Engineer: The target is a phasin family protein: MTYSEQQLREANVNPATGLATDYLNLFNEAIMLFEMGMDMPDMAEELMDWQRRDYVSHFEKSGFEQKDVVVRAYQTAPDEVRAAFDDCCDKALDTFESSIQILLSSLETPVAHEELETRLAEMKELVTEMDSHIHGRVKPSETDAQSAVDALF

The starting binder is a 74-residue miniprotein: SSFIRRLFRRLMSDMYRFLRRGGWRAFLRRLREIYQEFSSRGPSPKERRFLRKLFRYFFWFAQQYERQLRRAKQ

Computed backbone of the complex, before any changes:
């Protein structure tokens, strides 16, 4: 079954690549919890439930409402686009899994803060790389999350 | 502590719901509602600092998700 560009866009699929941006939520949740766990160790334990999932498994297990559209678009994406994206995702999954284990281990055996910061930066770069396979390189934007939160208080 | 973790899980659920339907501003209003509810309990300075950090991280995630959704529609 082939979906229209409008159906793809409604499922958050880029029609040019066949790739859905919602897969990045798996990684951004881990990034949020990783950075939070560095500041508030109690929150690091939330990462104990994080599990690597490949693209198709993520949408099938998450109960994503339009998973059939997303999975079909991925399966029919151009072979070279899908392969390059999958390779980037596999690197990200390996890096996230190992980095999370280091953070969790640091709760009992201290690790240099600089090493955790280096891993966090690498995790963020990998999300940027995956995003570029989905949508292309994004021009830098300046958003100060701390300033926005401070404005709430 | 279990309170902070329960609050985290509630915020995650609310974040996805509001970002999908109401966007960034609706989520920001939700954060203010939760803060006002928490503030009515008379939180300690330590509790305020933890809540501020928690909200900062949720704000960052919400910004990433909102940007992703905008790009998917272009």
């Amino acid at each position: 079954m082939t979906y229209s560009e409008q159906q793809l866009r409604e499922a958050n699929v880029n029609p040019a690549t066949g790739l859905a941006t919602d897969y990045l939520n798996l990684f951004n949740e881990a990034i949020m919890l990783f950075e939070m766990g560095m500041d508030m160790p109690d929150m690091a334990e939330e990462l104990m439930d994080w599990q690597r999932r490949d693209y198709v498994s993520h949408f099938e297990k998450s109960g994503f409402e339009q998973k059939d559209v997303v999975v079909r678009a991925y399966q029919t994406a151009p072979d070279e686009v899908r392969a390059a994206f999958d390779d980037c995702c596999d690197k990200a999954l390996d890096t996230f899994e190992s980095s999370i284990q280091i953070l969790l281990s640091s709760l009992e055996t201290p690790v240099a803060h600089e090493e955790l910061e280096t891993r966090l930066a690498e995790m963020k770069e990998l999300v940027t790389e995956m995003d570029s396979h989905i949508h292309g390189r994004v021009k830098p934007s300046e958003t100060d999350a701390q300033s926005a939160v401070d404005a709430l208080f | 502590s279990s309170f902070i973790r329960r609050l985290f899980r509630r915020l995650m659920s609310d974040m996805y719901r509001f970002l999908r339907r109401g966007g960034w501003r609706a989520f920001l209003r939700r954060l203010r509602e939760i803060y006002q509810e928490f503030s009515s309990r008379g939180p300690s300075p330590k509790e305020r600092r933890f809540l501020r950090k928690l909200f900062r991280y949720f704000f960052w995630f919400a910004q990433q998700y909102e940007r992703q959704l905008r790009r998917a529609k272009q």

How does it sit?

Analyst: Every structure and binding effect here is a computational prediction, not a measurement. The binder's first and third helices lie against the target. Its F8, Y57, W60 and F61 cover a methionine-rich patch around target M32 and M36. Nearby, binder R5 pairs with target E45 and E46, and binder R71 with target D131. This design is our reference until one improves on it.

Engineer: Good or bad for binding: F8→Y with R71→Q?

Analyst: Very bad, by prediction. Binder Y8 gains a hydrogen bond to target E29 but leaves M36, and the pose shifts. Q71 loses the salt bridge to target D131 and the contact with H135. Either substitution could be responsible.

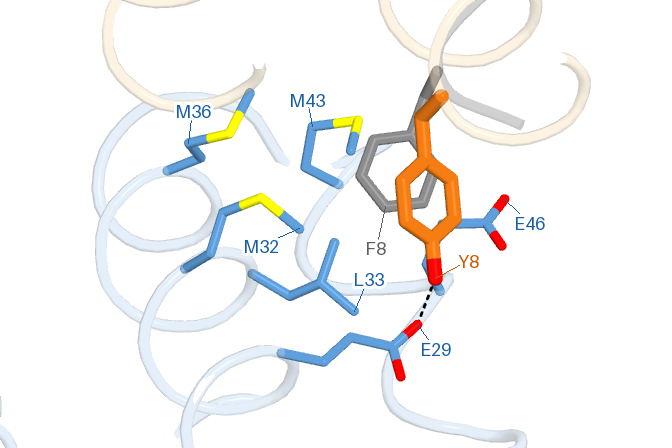
F8→Y near target E29, M32 and M36, with the old side chain gray, the new one orange and target residues blue. In every panel, a dashed line is a polar contact in that particular model; the text counts only contacts that most of the models share.

Engineer: What's your verdict on F55→Y with R71→Q: a help, a hindrance, or neither?

Analyst: A major predicted hindrance, with no reliable placement of the binder. F55 has no stable target contact to lose, so suspicion falls on removing R71's charge beside target D131, though that isn't isolated.

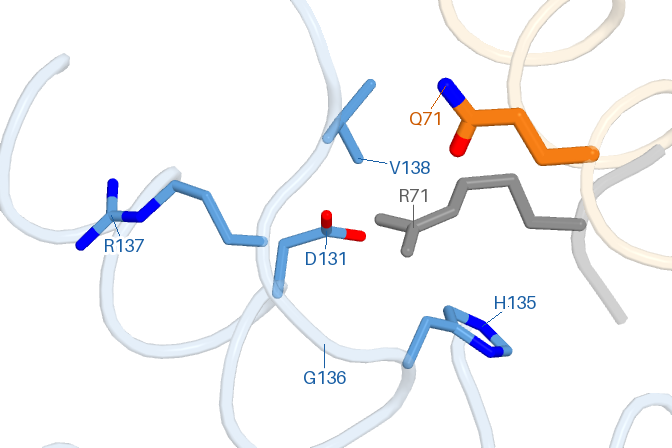
R71→Q, laid onto the reference pose, near target D131 and H135.

Engineer: Say whether Y16→F with R20→E hurts or helps.

Analyst: It hurts badly in the prediction, leaving the pose uncertain. Phenylalanine cannot make Y16's hydrogen bond to target E29. R20 rests against target F64, and glutamate there brings negative charge toward an acidic surface, which may repel it.

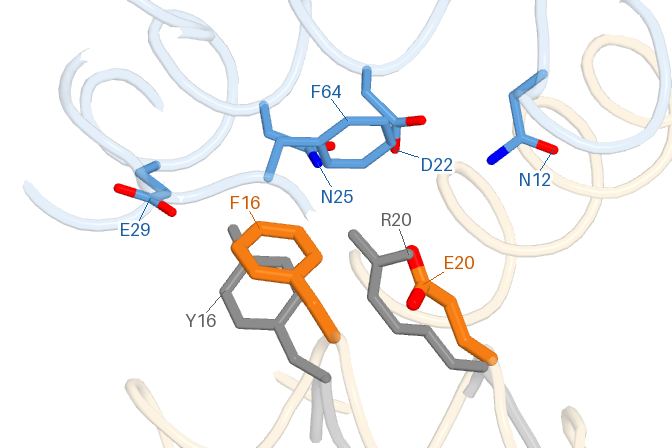
Y16→F and R20→E, laid onto the reference pose, near target D22, E29 and F64.

Engineer: Are L28→Q and A72→V good or bad?

Analyst: Good, as predicted, and this becomes the reference. Binder A72 meets only target N12, whereas valine also reaches R9, V13, T21 and H135, and its backbone hydrogen-bonds to that arginine. Position 28 stays off the target, so better filling by valine is the likelier explanation.

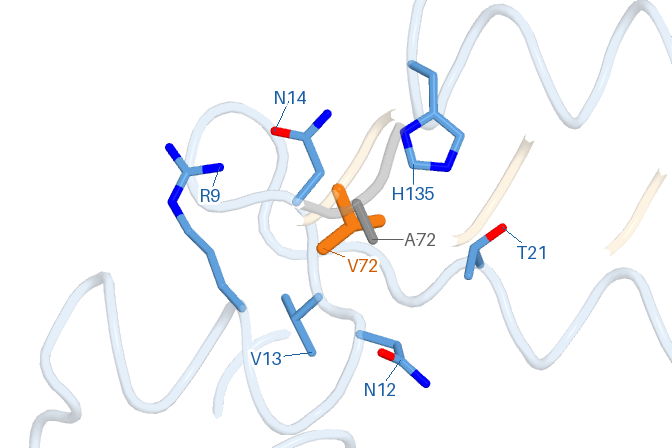
A72→V among target R9, N12, V13, T21 and H135.

Engineer: Would you call R52→Q with Y65→R a help or a hindrance?

Analyst: A predicted hindrance. Binder Y65 lies against target D22 and N25, hydrogen-bonding to D22. Arginine adds a salt bridge there and hydrogen bonds to T21 and N25, but these may not replace a rigid ring. Q52 also gives up contact with target F153.

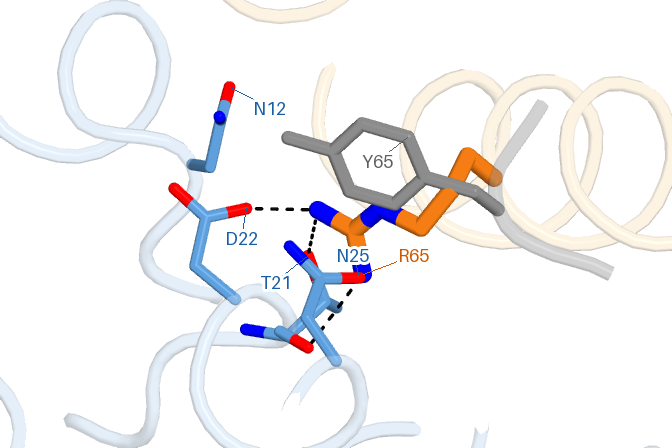
Y65→R beside target T21, D22 and N25.

Engineer: Does F50→Y with F61→Q hurt or help?

Analyst: It is predicted to hurt greatly, and no dependable pose emerges. Binder F50 touches target M40, while F61 sits centrally against N28, E29 and M32. Swapping that central ring for a polar amide plausibly costs more.

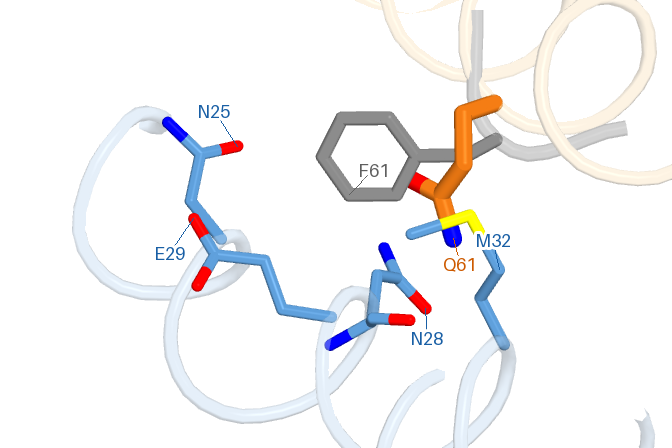
F61→Q, laid onto the reference pose, near target N28, E29 and M32.

Engineer: Good or bad: S1→H, R5→Y, F8→M and R9→L?

Analyst: Very bad in the model, which cannot settle on a placement. Binder S1 only grazes the target, but R5 and R9 form salt bridges to target E46, and F8 nestles among its methionines. Both charges and the ring go together, so I can't divide the blame.

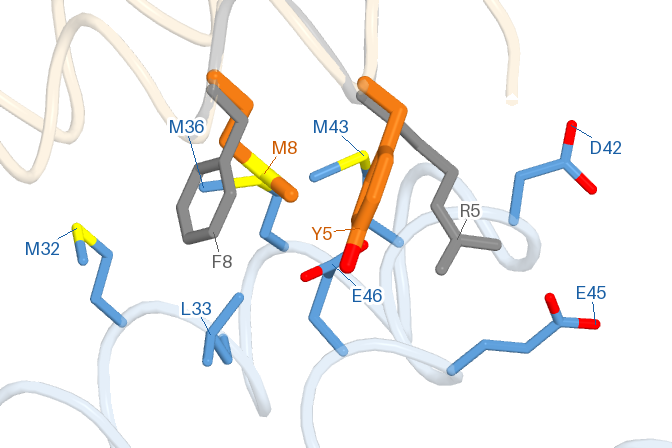
R5→Y and F8→M, laid onto the reference pose, near target M36, M43, E45 and E46.

Engineer: Your verdict on R32→K with F50→Q?

Analyst: A predicted help, and the new reference. Binder K32 rests against target L152, which arginine only brushes. Q50 keeps the contact with target M40, so a ring seems unnecessary there. These small differences don't clearly explain the gain.

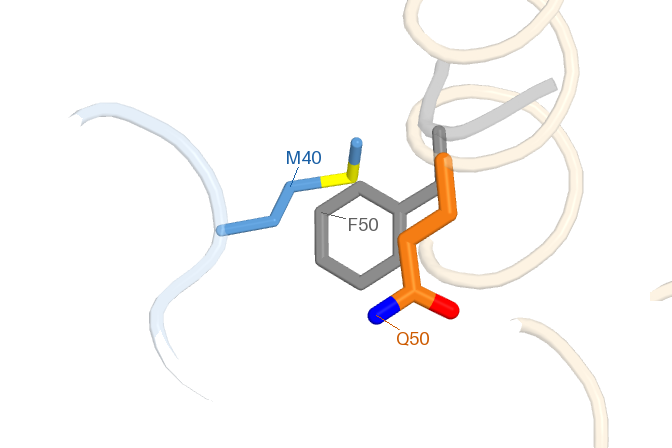
F50→Q beside target M40.

Engineer: Do F58→Y and Q74→M hurt or help?

Analyst: Neither, by prediction, so the reference stays. Binder Y58 has a lighter contact with target M32 than phenylalanine does, and position 74 only skims target R9 either way.

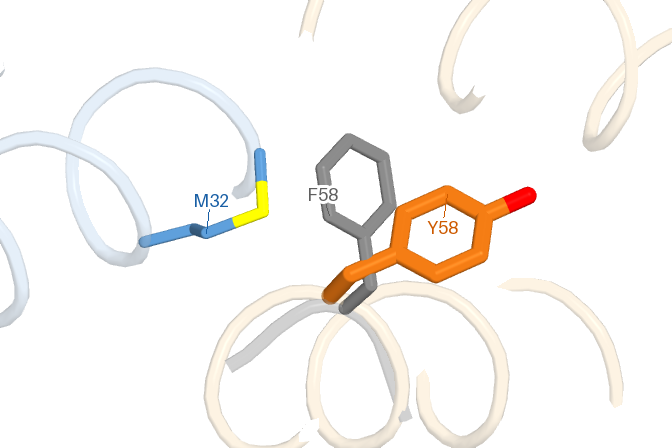
F58→Y beside target M32.

Engineer: Are Y16→R, S40→A, K53→R and R56→H good or bad?

Analyst: Good in the prediction, and all are carried into the reference. Binder R16 replaces a hydrogen bond to target E29 with a salt bridge, and R53 keeps lysine's pairing with D39. A40 and H56 make no lasting target contact. The pose shifts, bringing binder M15 against target E29 and binder L19 against N25. The new charge pair may contribute, but the credit belongs to the set.

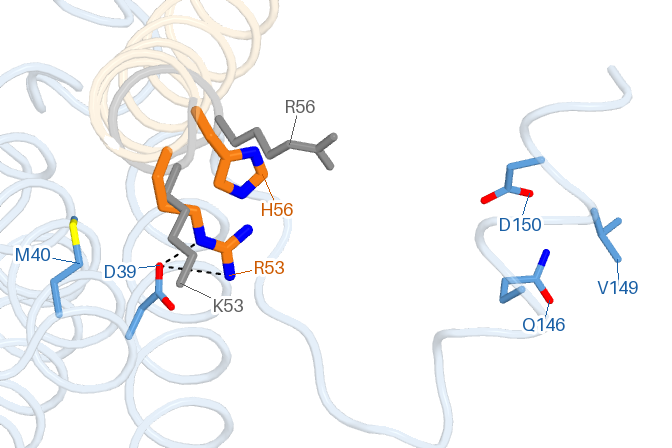
K53→R and R56→H, with target D39, M40, Q146 and V149.

Engineer: W60→T with Q63→T: help, hindrance, or neither?

Analyst: Neither, really, in the model, and we keep the reference. Threonine loses binder W60's contacts with target N28, I31 and M32, while position 63 has none before or after. That large ring appears dispensable here.

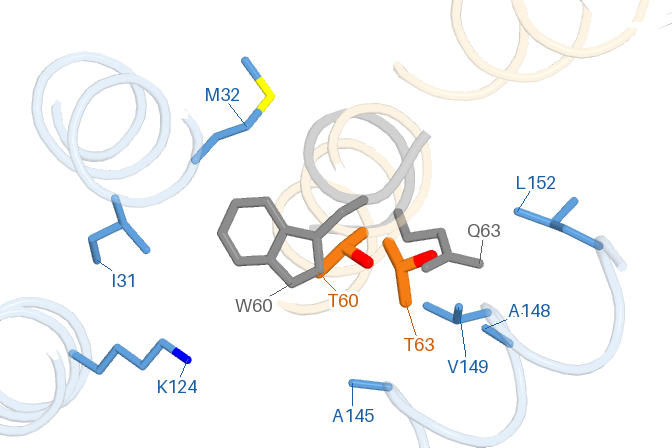
W60→T and Q63→T, with target I31, M32 and K124.

Engineer: Say whether V72→M with K73→Q hurts or helps.

Analyst: Neither is predicted, so the reference holds. Binder M72 covers the same target residues as valine, including V13, T21 and H135. Q73 drops lysine's hydrogen bonds to target R9 and N12, which suggests they contribute little.

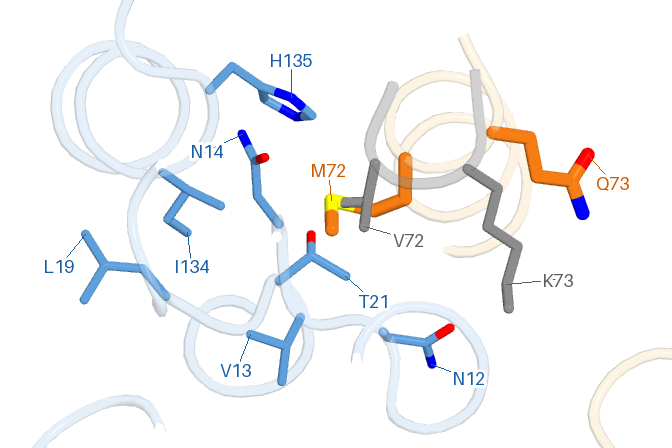
V72→M and K73→Q near target N12, V13, T21 and H135.

Engineer: Good or bad: R5→S, F8→Y, Y57→I and L69→N?

Analyst: Very bad, as computed. Binder S5 reduces the salt bridge with target E46 to a hydrogen bond, and Y8 leaves M36. I57 keeps target M32 and M36 but loses E35, D39 and M40. N69 adds hydrogen bonds to target N12 and T21, apparently too little to compensate.

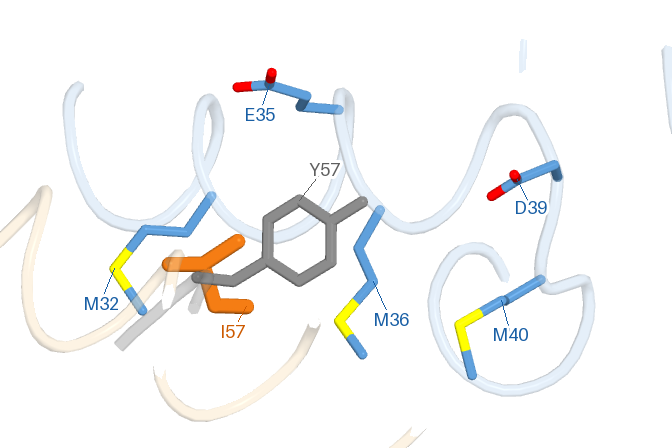
Y57→I near target M32, E35, M36, D39 and M40.

Engineer: How do you judge F8→Y with Y65→M?

Analyst: A hindrance, by prediction. Binder Y8 keeps phenylalanine's neighbors this time, though a hydroxyl may suit that largely greasy site poorly. M65 lies along target L24, N25 and N28, losing tyrosine's hydrogen bond to D22. Either could matter.

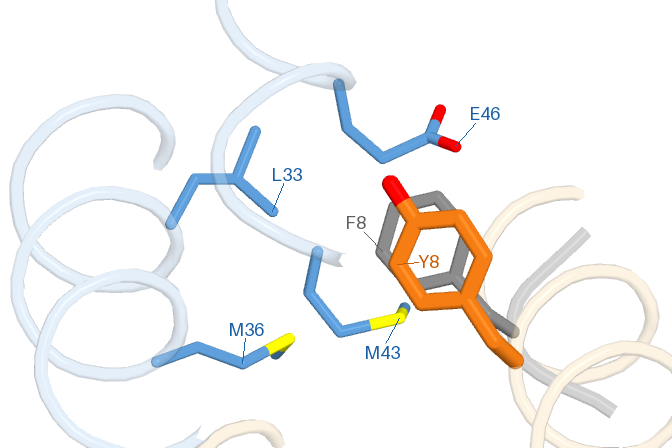
F8→Y among target L33, M36, M43 and E46.

Engineer: Does Y57→I with L69→A hurt or help?

Analyst: It hurts in the prediction. Isoleucine lacks the reach and hydroxyl that let binder Y57 span target M32 to M40 and hydrogen-bond to D39. Binder A69 also keeps only a faint touch on target N12.

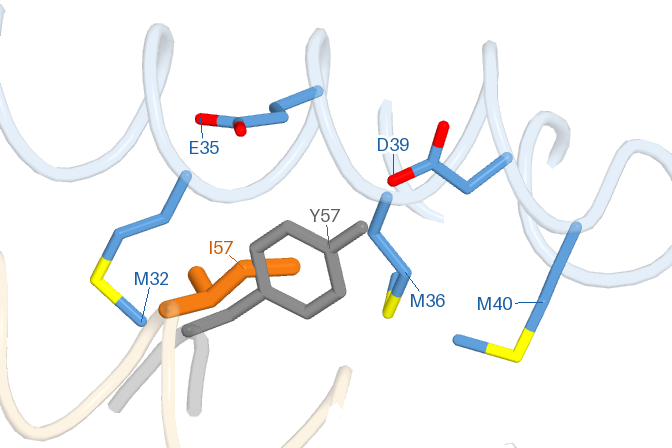
Y57→I with target M32, M36, D39 and M40.

Engineer: And is Y57→I with Y65→M good or bad?

Analyst: Very bad, the model predicts. Binder I57 again misses target D39 and M40, and M65 hardly reaches target N25 and N28. Both tyrosines combine a broad ring with a hydrogen bond to aspartate, and losing them together probably loosens the third helix.

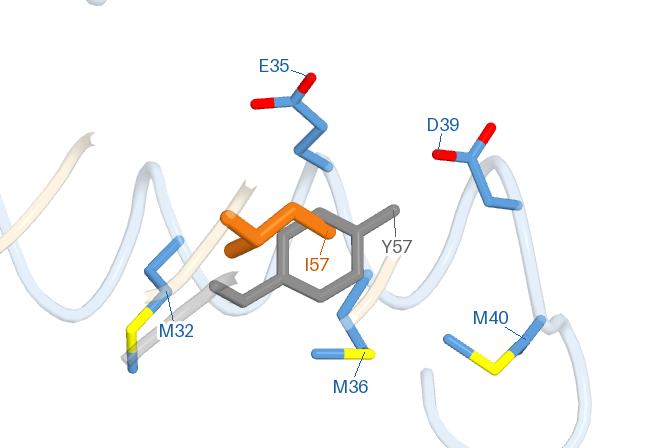
Y57→I beside target E35, M36 and D39.

Engineer: Is F8→Y with R20→P a help or a hindrance?

Analyst: A large predicted hindrance. Binder R20 lies against target S62 and G63, with a backbone hydrogen bond to E65. Proline loses these, and its lack of a backbone NH may disturb the helix. The pose shifts, and Y8 slips off target M36.

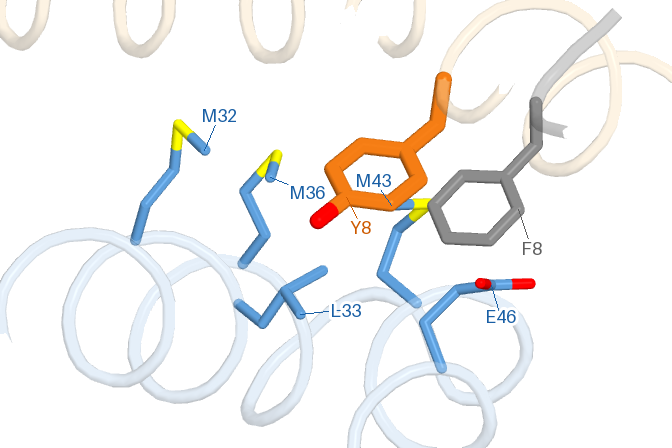
F8→Y near target L33, M36, M43 and E46.

Engineer: Do R53→E and K73→E hurt or help?

Analyst: Neither, by prediction, and the reference stands. Binder E53 loses the salt bridge to target D39 but still touches M40, and E73 loses the hydrogen bonds to target R9 and N12. These peripheral positions seem to tolerate even reversed charge.

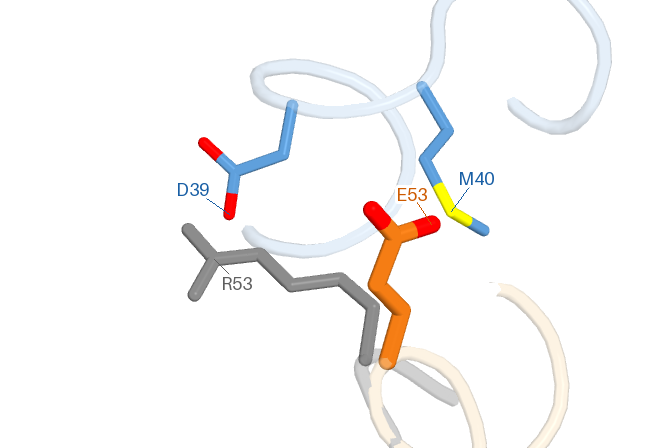
R53→E beside target D39 and M40.

Engineer: Which design comes out best overall?

Analyst: The one carrying Y16→R, L28→Q, R32→K, S40→A, F50→Q, K53→R, R56→H and A72→V. It is predicted to bind far better than the start, with a confidently modelled interface.

Its sequence is: SSFIRRLFRRLMSDMRRFLRRGGWRAFQRRLKEIYQEFSARGPSPKERRQLRRLFHYFFWFAQQYERQLRRVKQ

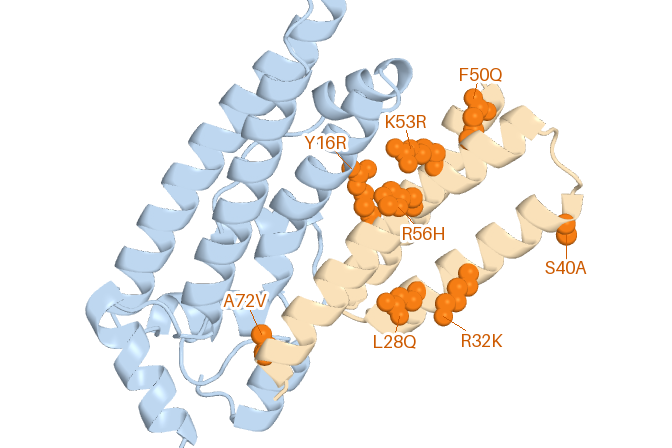
The final complex, with the target pale blue, the binder pale orange and side chains that differ from the start as orange spheres.

Engineer: So what does this target want from a binder?

Analyst: The predictions favor aromatic side chains along its methionine-rich face, with positive charge facing selected acids. Since the substitutions come in groups, each assignment is an inference.

Binder F8 fits among target L33, M36 and M43, and F61 covers target N28, E29 and M32. Tyrosines at binder 57 and 65 supply both surface contact and hydrogen bonds, to target D39 and D22 respectively. Arginines at binder 5, 16 and 71 meet target E46, E29 and D131, while binder R20 lies along the target loop around G63. Binder position 72 appears to prefer a hydrophobic side chain larger than alanine, such as valine or methionine, beside target V13 and H135.

Binder positions 53, 60, 73 and 74 look tolerant, and 50 accepts glutamine. The predictions argue against tyrosine at 8, glutamate or proline at 20, giving up the rings at 57, 61 or 65, and removing the charge at 5 or 71. Extra hydrogen bonds alone are no sign of better predicted binding.